# Nanobody substitutions at the surface of a FeoA-like protein

The target is the ferrous iron transporter FeoA-like domain-containing protein from Mycobacterium.

Target sequence: MADLAPGTGAQIVAFAPAISADVANRLRHLGFRPGIQVTKLRTAPLGDPSVYRLLGYDTCLRKNEAAQIEIADQHDRVLP

Starting nanobody, numbered sequentially along the chain: EVQLVESGGGLVQAGGSLRLSCVASGISISNNAMAWYRQPPGNERDWVATITDTTALYADSVKGRFTVSRDNAKNTLYLQMNSLEPEDTATYYCWDFEAVIWGQGTLVTVSS

Predicted complex (target, then binder):
């Protein structure tokens, strides 16, 4: 998920195999679950964190957190 | 107490089929998101398929060949693998999103 271009979206399919339980639980509680549509809105000027929209709200993730989320990005564009 | 146990792996020729099972104990899988991953020899563990209460999702490399399903009465997740190719050779792992737990893995070897 960290490699999404700003303004694009994808569907969450899994978490990275090496994810820690604490990070997995936090992401799940924020609503990052398989089947959920997510949009990357923007990245901070220094390149991290980025703002993501899901379930009608926005939240910030750092690159190392967002990298733990696997997405099905087939170059299919999901319009916000 | 929570365990996932994969089985059904083995040696199969290219073009063949296998069905993997993942039996859960200590937790019900009925409404959980569950996934299959695989780790090819000497490579990182990769996502294969996910099943939710509403949908199934597949990696591009397996779409049309693999089918994920579950039997709630047996508390078991399945992976039906058809048209197997040598690149499908890997240890296959099952994953539960709620429990954040892995199984031990089952080895699938596809010979050319």
């Amino acid at each position: 998920m960290a490699d999404l271009a700003p303004g694009t979206g994808a569907q969450i399919v899994a978490f990275a195999p090496a994810i820690s339980a604490d990070v997995a639980n936090r992401l799940r509680h924020l609503g990052f679950r398989p089947g959920i549509q997510v949009t990357k809105l923007r990245t901070a000027p220094l390149g991290d964190p980025s703002v993501y929209r899901l379930l009608g709200y926005d939240t910030c993730l750092r690159k190392n957190e967002a990298a733990q989320i696997e997405i099905a990005d087939q170059h299919d564009r999901v319009l916000p | 107490e929570v365990q996932l146990v994969e089985s059904g792996g083995g040696l199969v020729q290219a073009g063949g089929s296998l069905r993997l099972s993942c039996v859960a104990s200590g937790i019900s899988i009925s409404n959980n998101a569950m996934a299959w991953y695989r780790q090819p020899p000497g490579n990182e563990r990769d996502w294969v398929a996910t099943i939710t209460d509403t949908t199934a999702l597949y990696a591009d490399s397996v779409k049309g060949r693999f089918t994920v399903s579950r039997d709630n009465a047996k508390n078991t997740l399945y992976l039906q693998m058809n048209s197997l190719e040598p690149e499908d050779t890997a240890t296959y792992y099952c994953w539960d999103f709620e429990a954040v737990i892995w199984g031990q893995g089952t080895l699938v070897t596809v010979s050319s």

All structures and binding outcomes here are computational predictions, and none has been measured.

## CDR3 and CDR2 against the target's helix and strand

The first design makes the substitution V100E in CDR3, where valine rests on the target's helical residues A21 and A24. It is predicted to bind far more weakly than the starting nanobody and has no reliable pose. Two alanines probably offer a carboxylate nothing in return for the water it sheds.

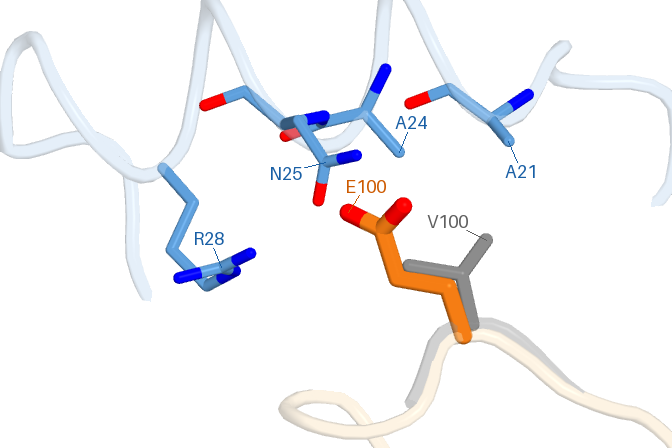
V100E is laid onto the earlier pose near target A21 and A24, with the old side chain gray, the new one orange and target residues blue. Only one of the repeated predictions is pictured each time, with dashes for its possible hydrogen bonds; only those that persist from model to model count as bonds in the text.

T50Y replaces a CDR2 threonine that hydrogen-bonds to the backbone of target V13 and touches P34. Predicted binding is much weaker, and the complex cannot be placed with confidence. Tyrosine keeps a hydroxyl, but likely holds it too far out to make the same bond.

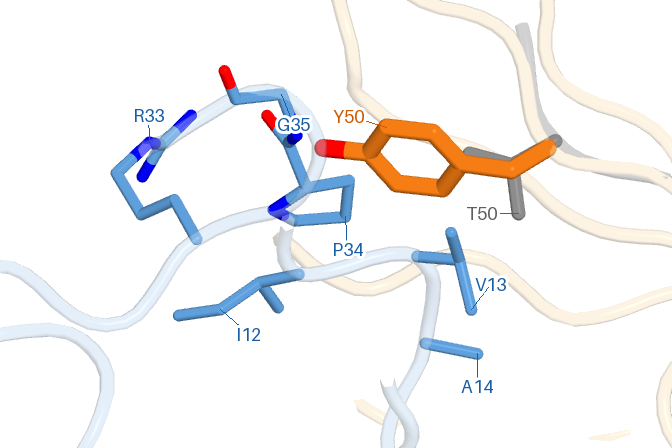
T50Y is overlaid on the earlier pose beside target V13, A14 and P34.

The next design combines T50R, L57K and V100I. The original threonine meets target V13 and P34, the leucine V13, and the valine A21 and A24. This variant is predicted to bind far more weakly, with no dependable pose. Two long cations may suit this largely nonpolar patch poorly, though no substitution is isolated.

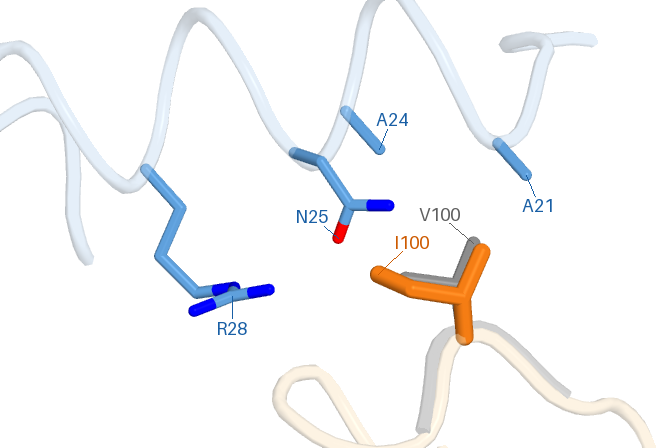
V100I is superimposed on the earlier pose near target A21 and A24.

L57Y alone changes the CDR2 leucine lying against target V13. Predicted binding is about the same, so the starting nanobody remains the current lead. Tyrosine touches target Q11, V13 and G35 and hydrogen-bonds to Q11, yet these additions bring no evident benefit.

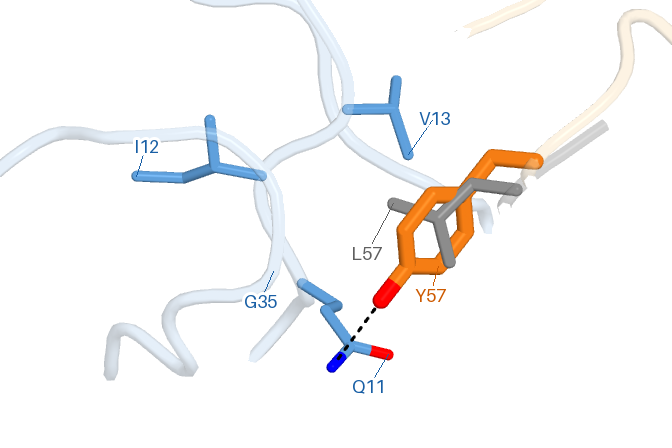
L57Y is shown with target Q11, V13 and G35.

## The CDR loops around target P34

In CDR1, A33D replaces an alanine that contacts target P34. The design is predicted to bind more tightly and becomes the current lead. Aspartate keeps the proline contact and forms a salt bridge with target R33, while binder L57 also reaches P34. The new charge pair is the likeliest source of the gain.

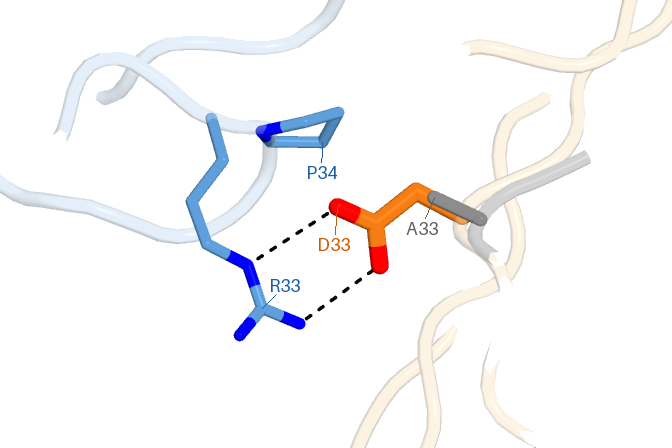
Binder A33D appears beside target R33 and P34.

With D33 carried forward, L57F alters the leucine now touching target V13 and P34. Predicted binding scarcely changes, and the substitution is not kept. The ring adds target Q11 and G35, but, as with tyrosine, broader contact gives no clear advantage.

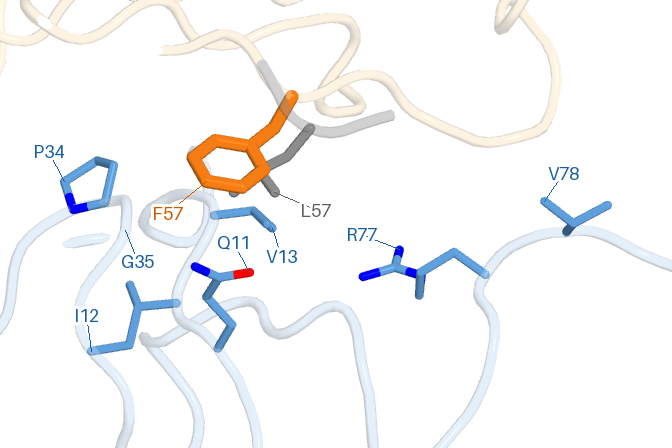
L57F is drawn among target Q11, V13, P34 and G35.

F97V shrinks a CDR3 side chain that lies against target A14, F15 and P34. The variant is predicted to bind more weakly than the current lead. Valine retains only F15, the pose moves, and binder V100 loses target A24. The larger ring seems to fill this site and steady the loop.

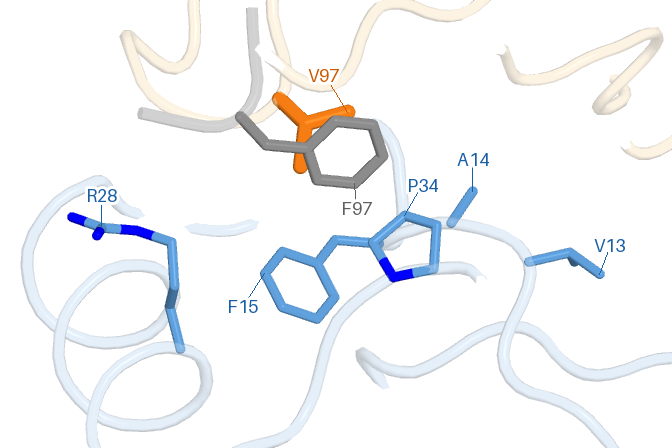
F97V is shown against target A14, F15 and P34.

Next door, E98N replaces a glutamate that pairs with target R28 in the starting model but only grazes N25 and R28 in the current lead. Binding is expected to be essentially unchanged, and E98 stays. Asparagine makes equally marginal contact, suggesting that the charge contributes little here.

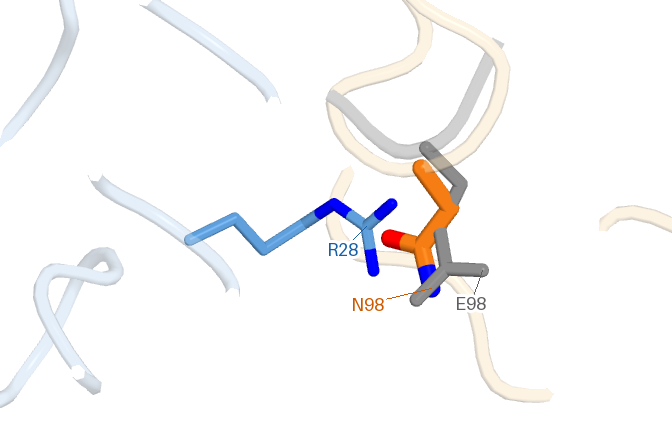
E98N is pictured next to target R28.

L57N, Y58R and F97V are made together. Binder L57 touches target V13 and P34, Y58 has no consistent partner, and F97 meets A14, F15 and P34. The design is predicted to bind far more weakly and lacks a credible pose. F97V is already unfavorable alone, and the polar CDR2 replacements probably deepen the loss.

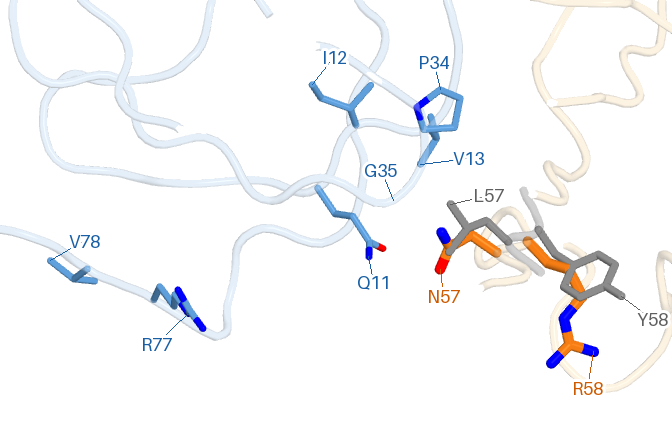
L57N and Y58R are shown with target V13, P34, R77 and V78.

T50I puts another branched residue in place of the threonine that bonds to the target's V13 backbone and contacts P34. Predicted binding falls steeply, leaving the pose unresolved. Isoleucine is somewhat larger and has no hydroxyl, so together with T50Y it suggests a need for a short hydrogen-bonding side chain.

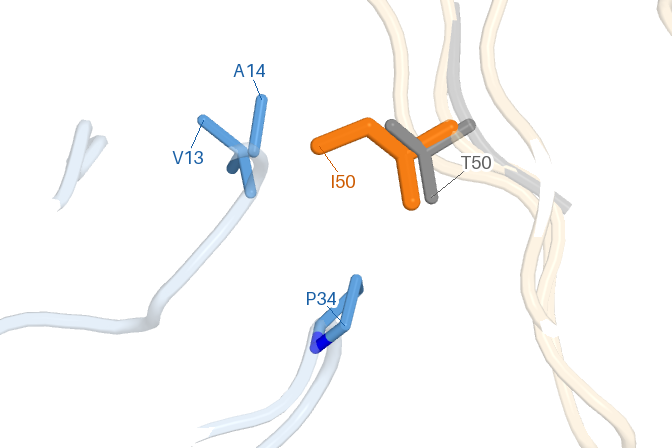
T50I is laid onto the earlier pose by target V13, A14 and P34.

V100F enlarges the residue facing target A21 and A24. The result is predicted to bind more weakly. Phenylalanine keeps both partners and adds target I19 and S20, so the contacts do not explain the loss, although the ring may fit awkwardly against the helix.

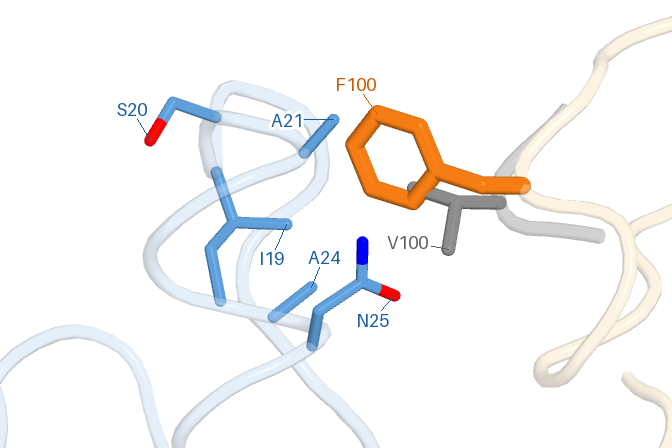
V100F appears with target I19, S20, A21 and A24.

Another design joins T54A, F97L and E98Y. Binder T54 makes no lasting contact, F97 rests on target A14, F15 and P34, and E98 brushes N25 and R28. Predicted binding is weaker. Leucine keeps the phenylalanine's partners and tyrosine meets target F15 and R28, but the nanobody shifts. Binder W95 takes over from R45 on target P17, and V100 exchanges A24 for I19. This rearrangement may be the cost, but it cannot be traced to one substitution.

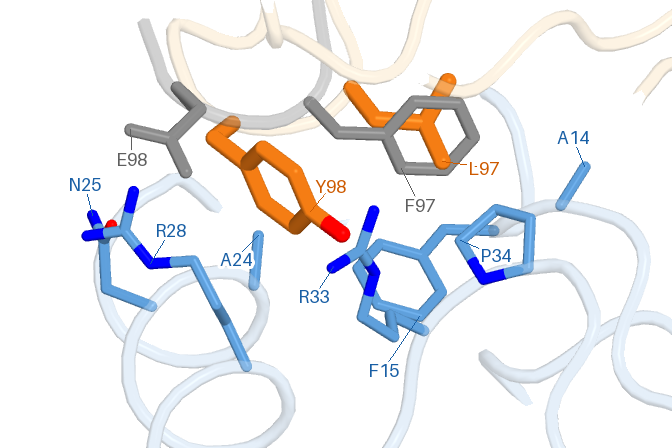
F97L and E98Y are drawn with target A14, F15, R28 and P34.

D33P, T50I and A56V change, respectively, the aspartate paired with target R33, the threonine bonded to V13, and an alanine with no stable contact. The combination is predicted to bind far more weakly, and no trustworthy pose emerges. T50I alone has a similar effect, so the cost of the other two is unknown.

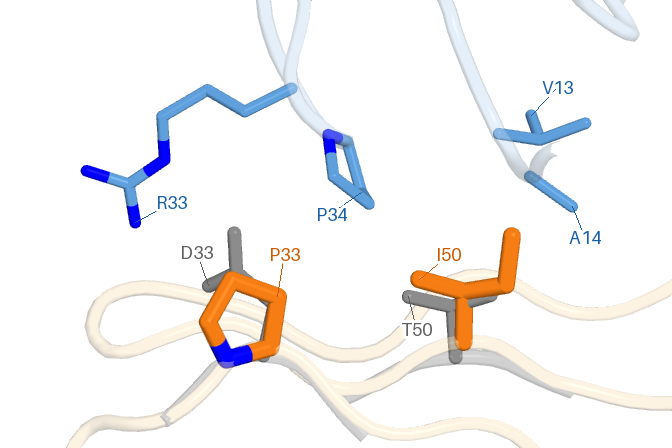
T50I and D33P are overlaid on the earlier pose near target V13, R33 and P34.

D33E lengthens the acidic side chain that bridges to target R33 and touches P34. Computed binding holds about level, and aspartate is retained. Glutamate still touches P34 but forms no salt bridge, and binder L57 loses P34. A nearby negative charge may be enough without a close ion pair.

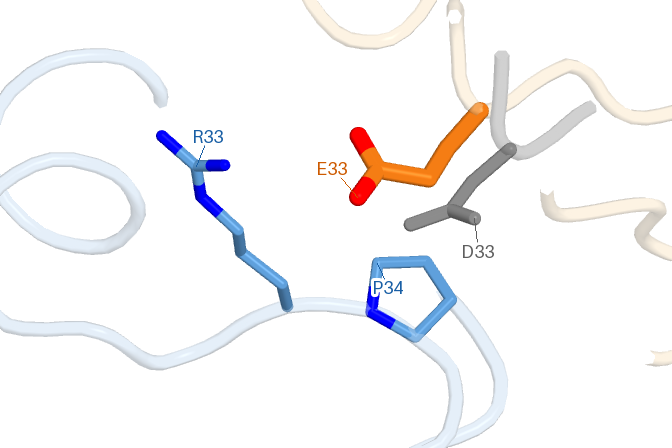
Binder D33E is shown beside target R33 and P34.

## The target's R33 loop and C-terminal tail

N32D, T55W and E98N come as a set. Neither N32 nor T55 has a regular target partner, and E98 only skims target N25 and R28. The design is predicted to bind more tightly, and all three substitutions enter the current lead. Binder W55 reaches target G35, N98 makes a backbone hydrogen bond to R28, D32 still has no steady contact, and L57 loses P34. Since E98N alone is neutral in the earlier lead, the tryptophan's broad surface is a plausible but unproven contributor.

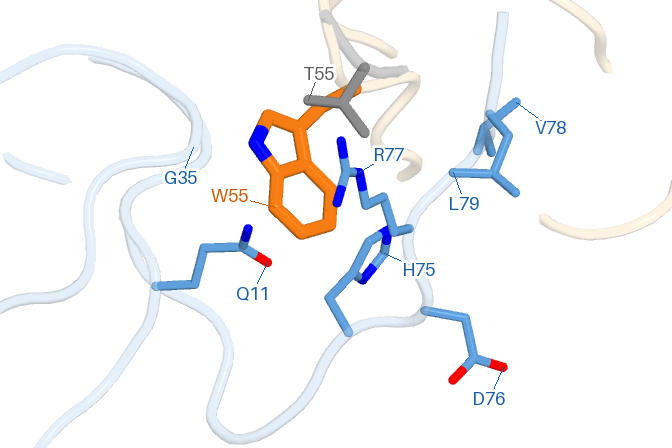
T55W is pictured with target G35, R77, V78 and L79.

D33A restores the original alanine where aspartate engages target R33 and P34. Predicted binding is far weaker than for the current lead, with no well-defined pose. The reversal supports the inference that a negative charge here helps hold the nanobody in place.

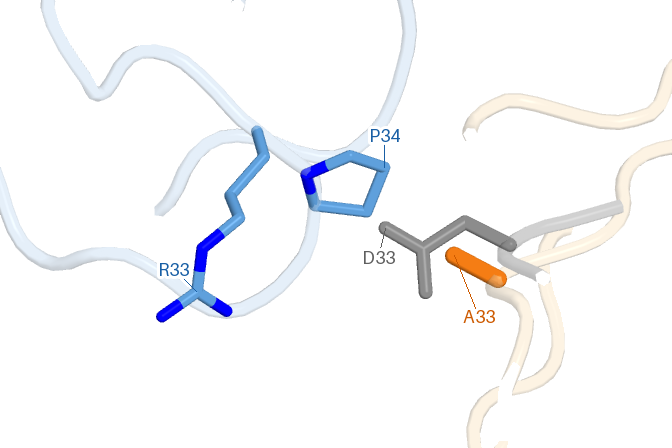
Binder D33A appears next to target R33 and P34.

D33A is then combined with W55T and N98D, altering residues that meet target R33 and P34, G35, and R28, respectively. This design is predicted to bind more weakly than the current lead. Alanine keeps P34, while threonine has no consistent contact. In a shifted pose, binder D98 forms a salt bridge with target R33, and F97 trades A14 for R28 and R33. The replacement charge pair may explain why the loss is milder than with D33A alone.

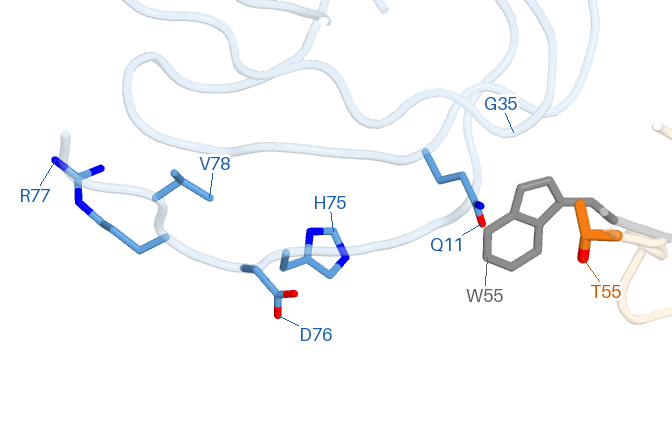
W55T is shown near target G35, R77 and V78.

L57F is made again, in a lead whose leucine touches target V13 and H75. This time the design is predicted to bind more tightly, and it becomes the current lead. Phenylalanine contacts target Q11, V13, G35 and R77. Binder W55 leaves G35 for target V78 and L79, and binder I51 gains P80. The same substitution is neutral in the earlier background, which suggests that the rings at 55 and 57 cooperate in holding the target's tail.

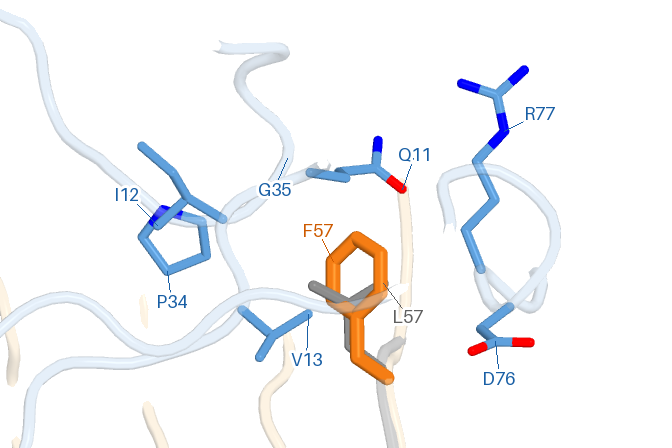
L57F is drawn among target Q11, V13, G35 and R77.

T52S, A56S and F57H all fall within CDR2. Binder T52 touches target P34, A56 shares a backbone hydrogen bond with V78 and contacts P80, and F57 meets Q11, V13, G35 and R77. The variant is predicted to bind far more weakly. Binder S52 hydrogen-bonds to target R33, S56 has no stable partner, and H57 touches V13 and A72. Binder I51 loses P80, while W55 moves from target R77 and L79 to Q11, V13 and P34. Release of the tail likely explains the loss, though the three substitutions cannot be separated.

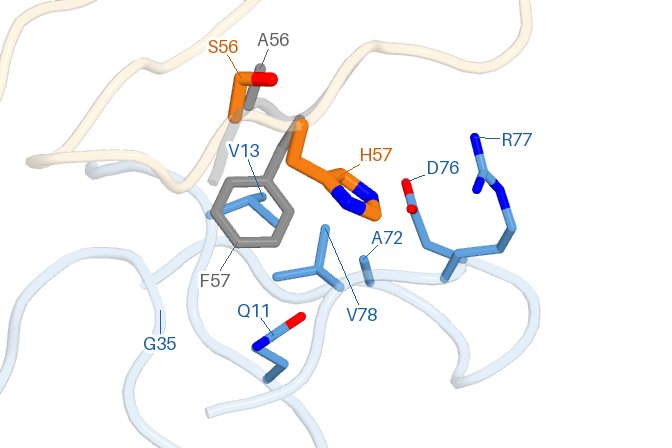
F57H and A56S are shown with target V13, A72, R77 and V78.

## The interface as a whole

The best design carries N32D, A33D, T55W, L57F and E98N. It has a confidently modelled interface and is predicted to bind far more tightly than the starting nanobody.

Final sequence: EVQLVESGGGLVQAGGSLRLSCVASGISISNDDMAWYRQPPGNERDWVATITDTWAFYADSVKGRFTVSRDNAKNTLYLQMNSLEPEDTATYYCWDFNAVIWGQGTLVTVSS

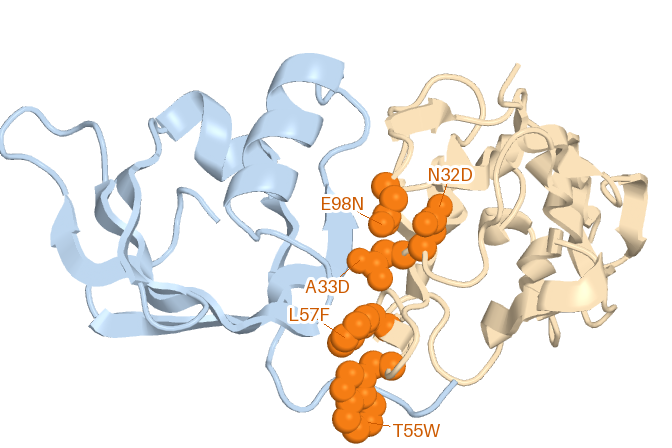
The whole final complex shows the target in pale blue and the binder in pale orange, with side chains that differ from the start as orange spheres.

The predictions favor a binder that preserves a close fit around target V13, A14, F15 and P34. Position 50 does best with threonine, whose short side chain bonds to the target backbone, and position 97 with phenylalanine. At 100, a compact, nonpolar valine suits the helix alanines. Binder framework residues Y37, R45, W47 and W102 also contact the stretch from target V13 to P17, and K63 pairs with target D76, although none is tested by substitution.

Around this core, the predictions favor an acidic residue at binder position 33, facing target R33, and aromatic residues together at 55 and 57, against the tail and the adjoining strand. Position 98 accepts either glutamate or asparagine. The changes to avoid are larger side chains at 50, valine at 97, a negative charge or bulky ring at 100, loss of the acid at 33 and, less certainly, combined polar replacements around 56 and 57. Added contacts alone do not ensure tighter predicted binding, and a substitution that is neutral in one design can help once its neighbors change.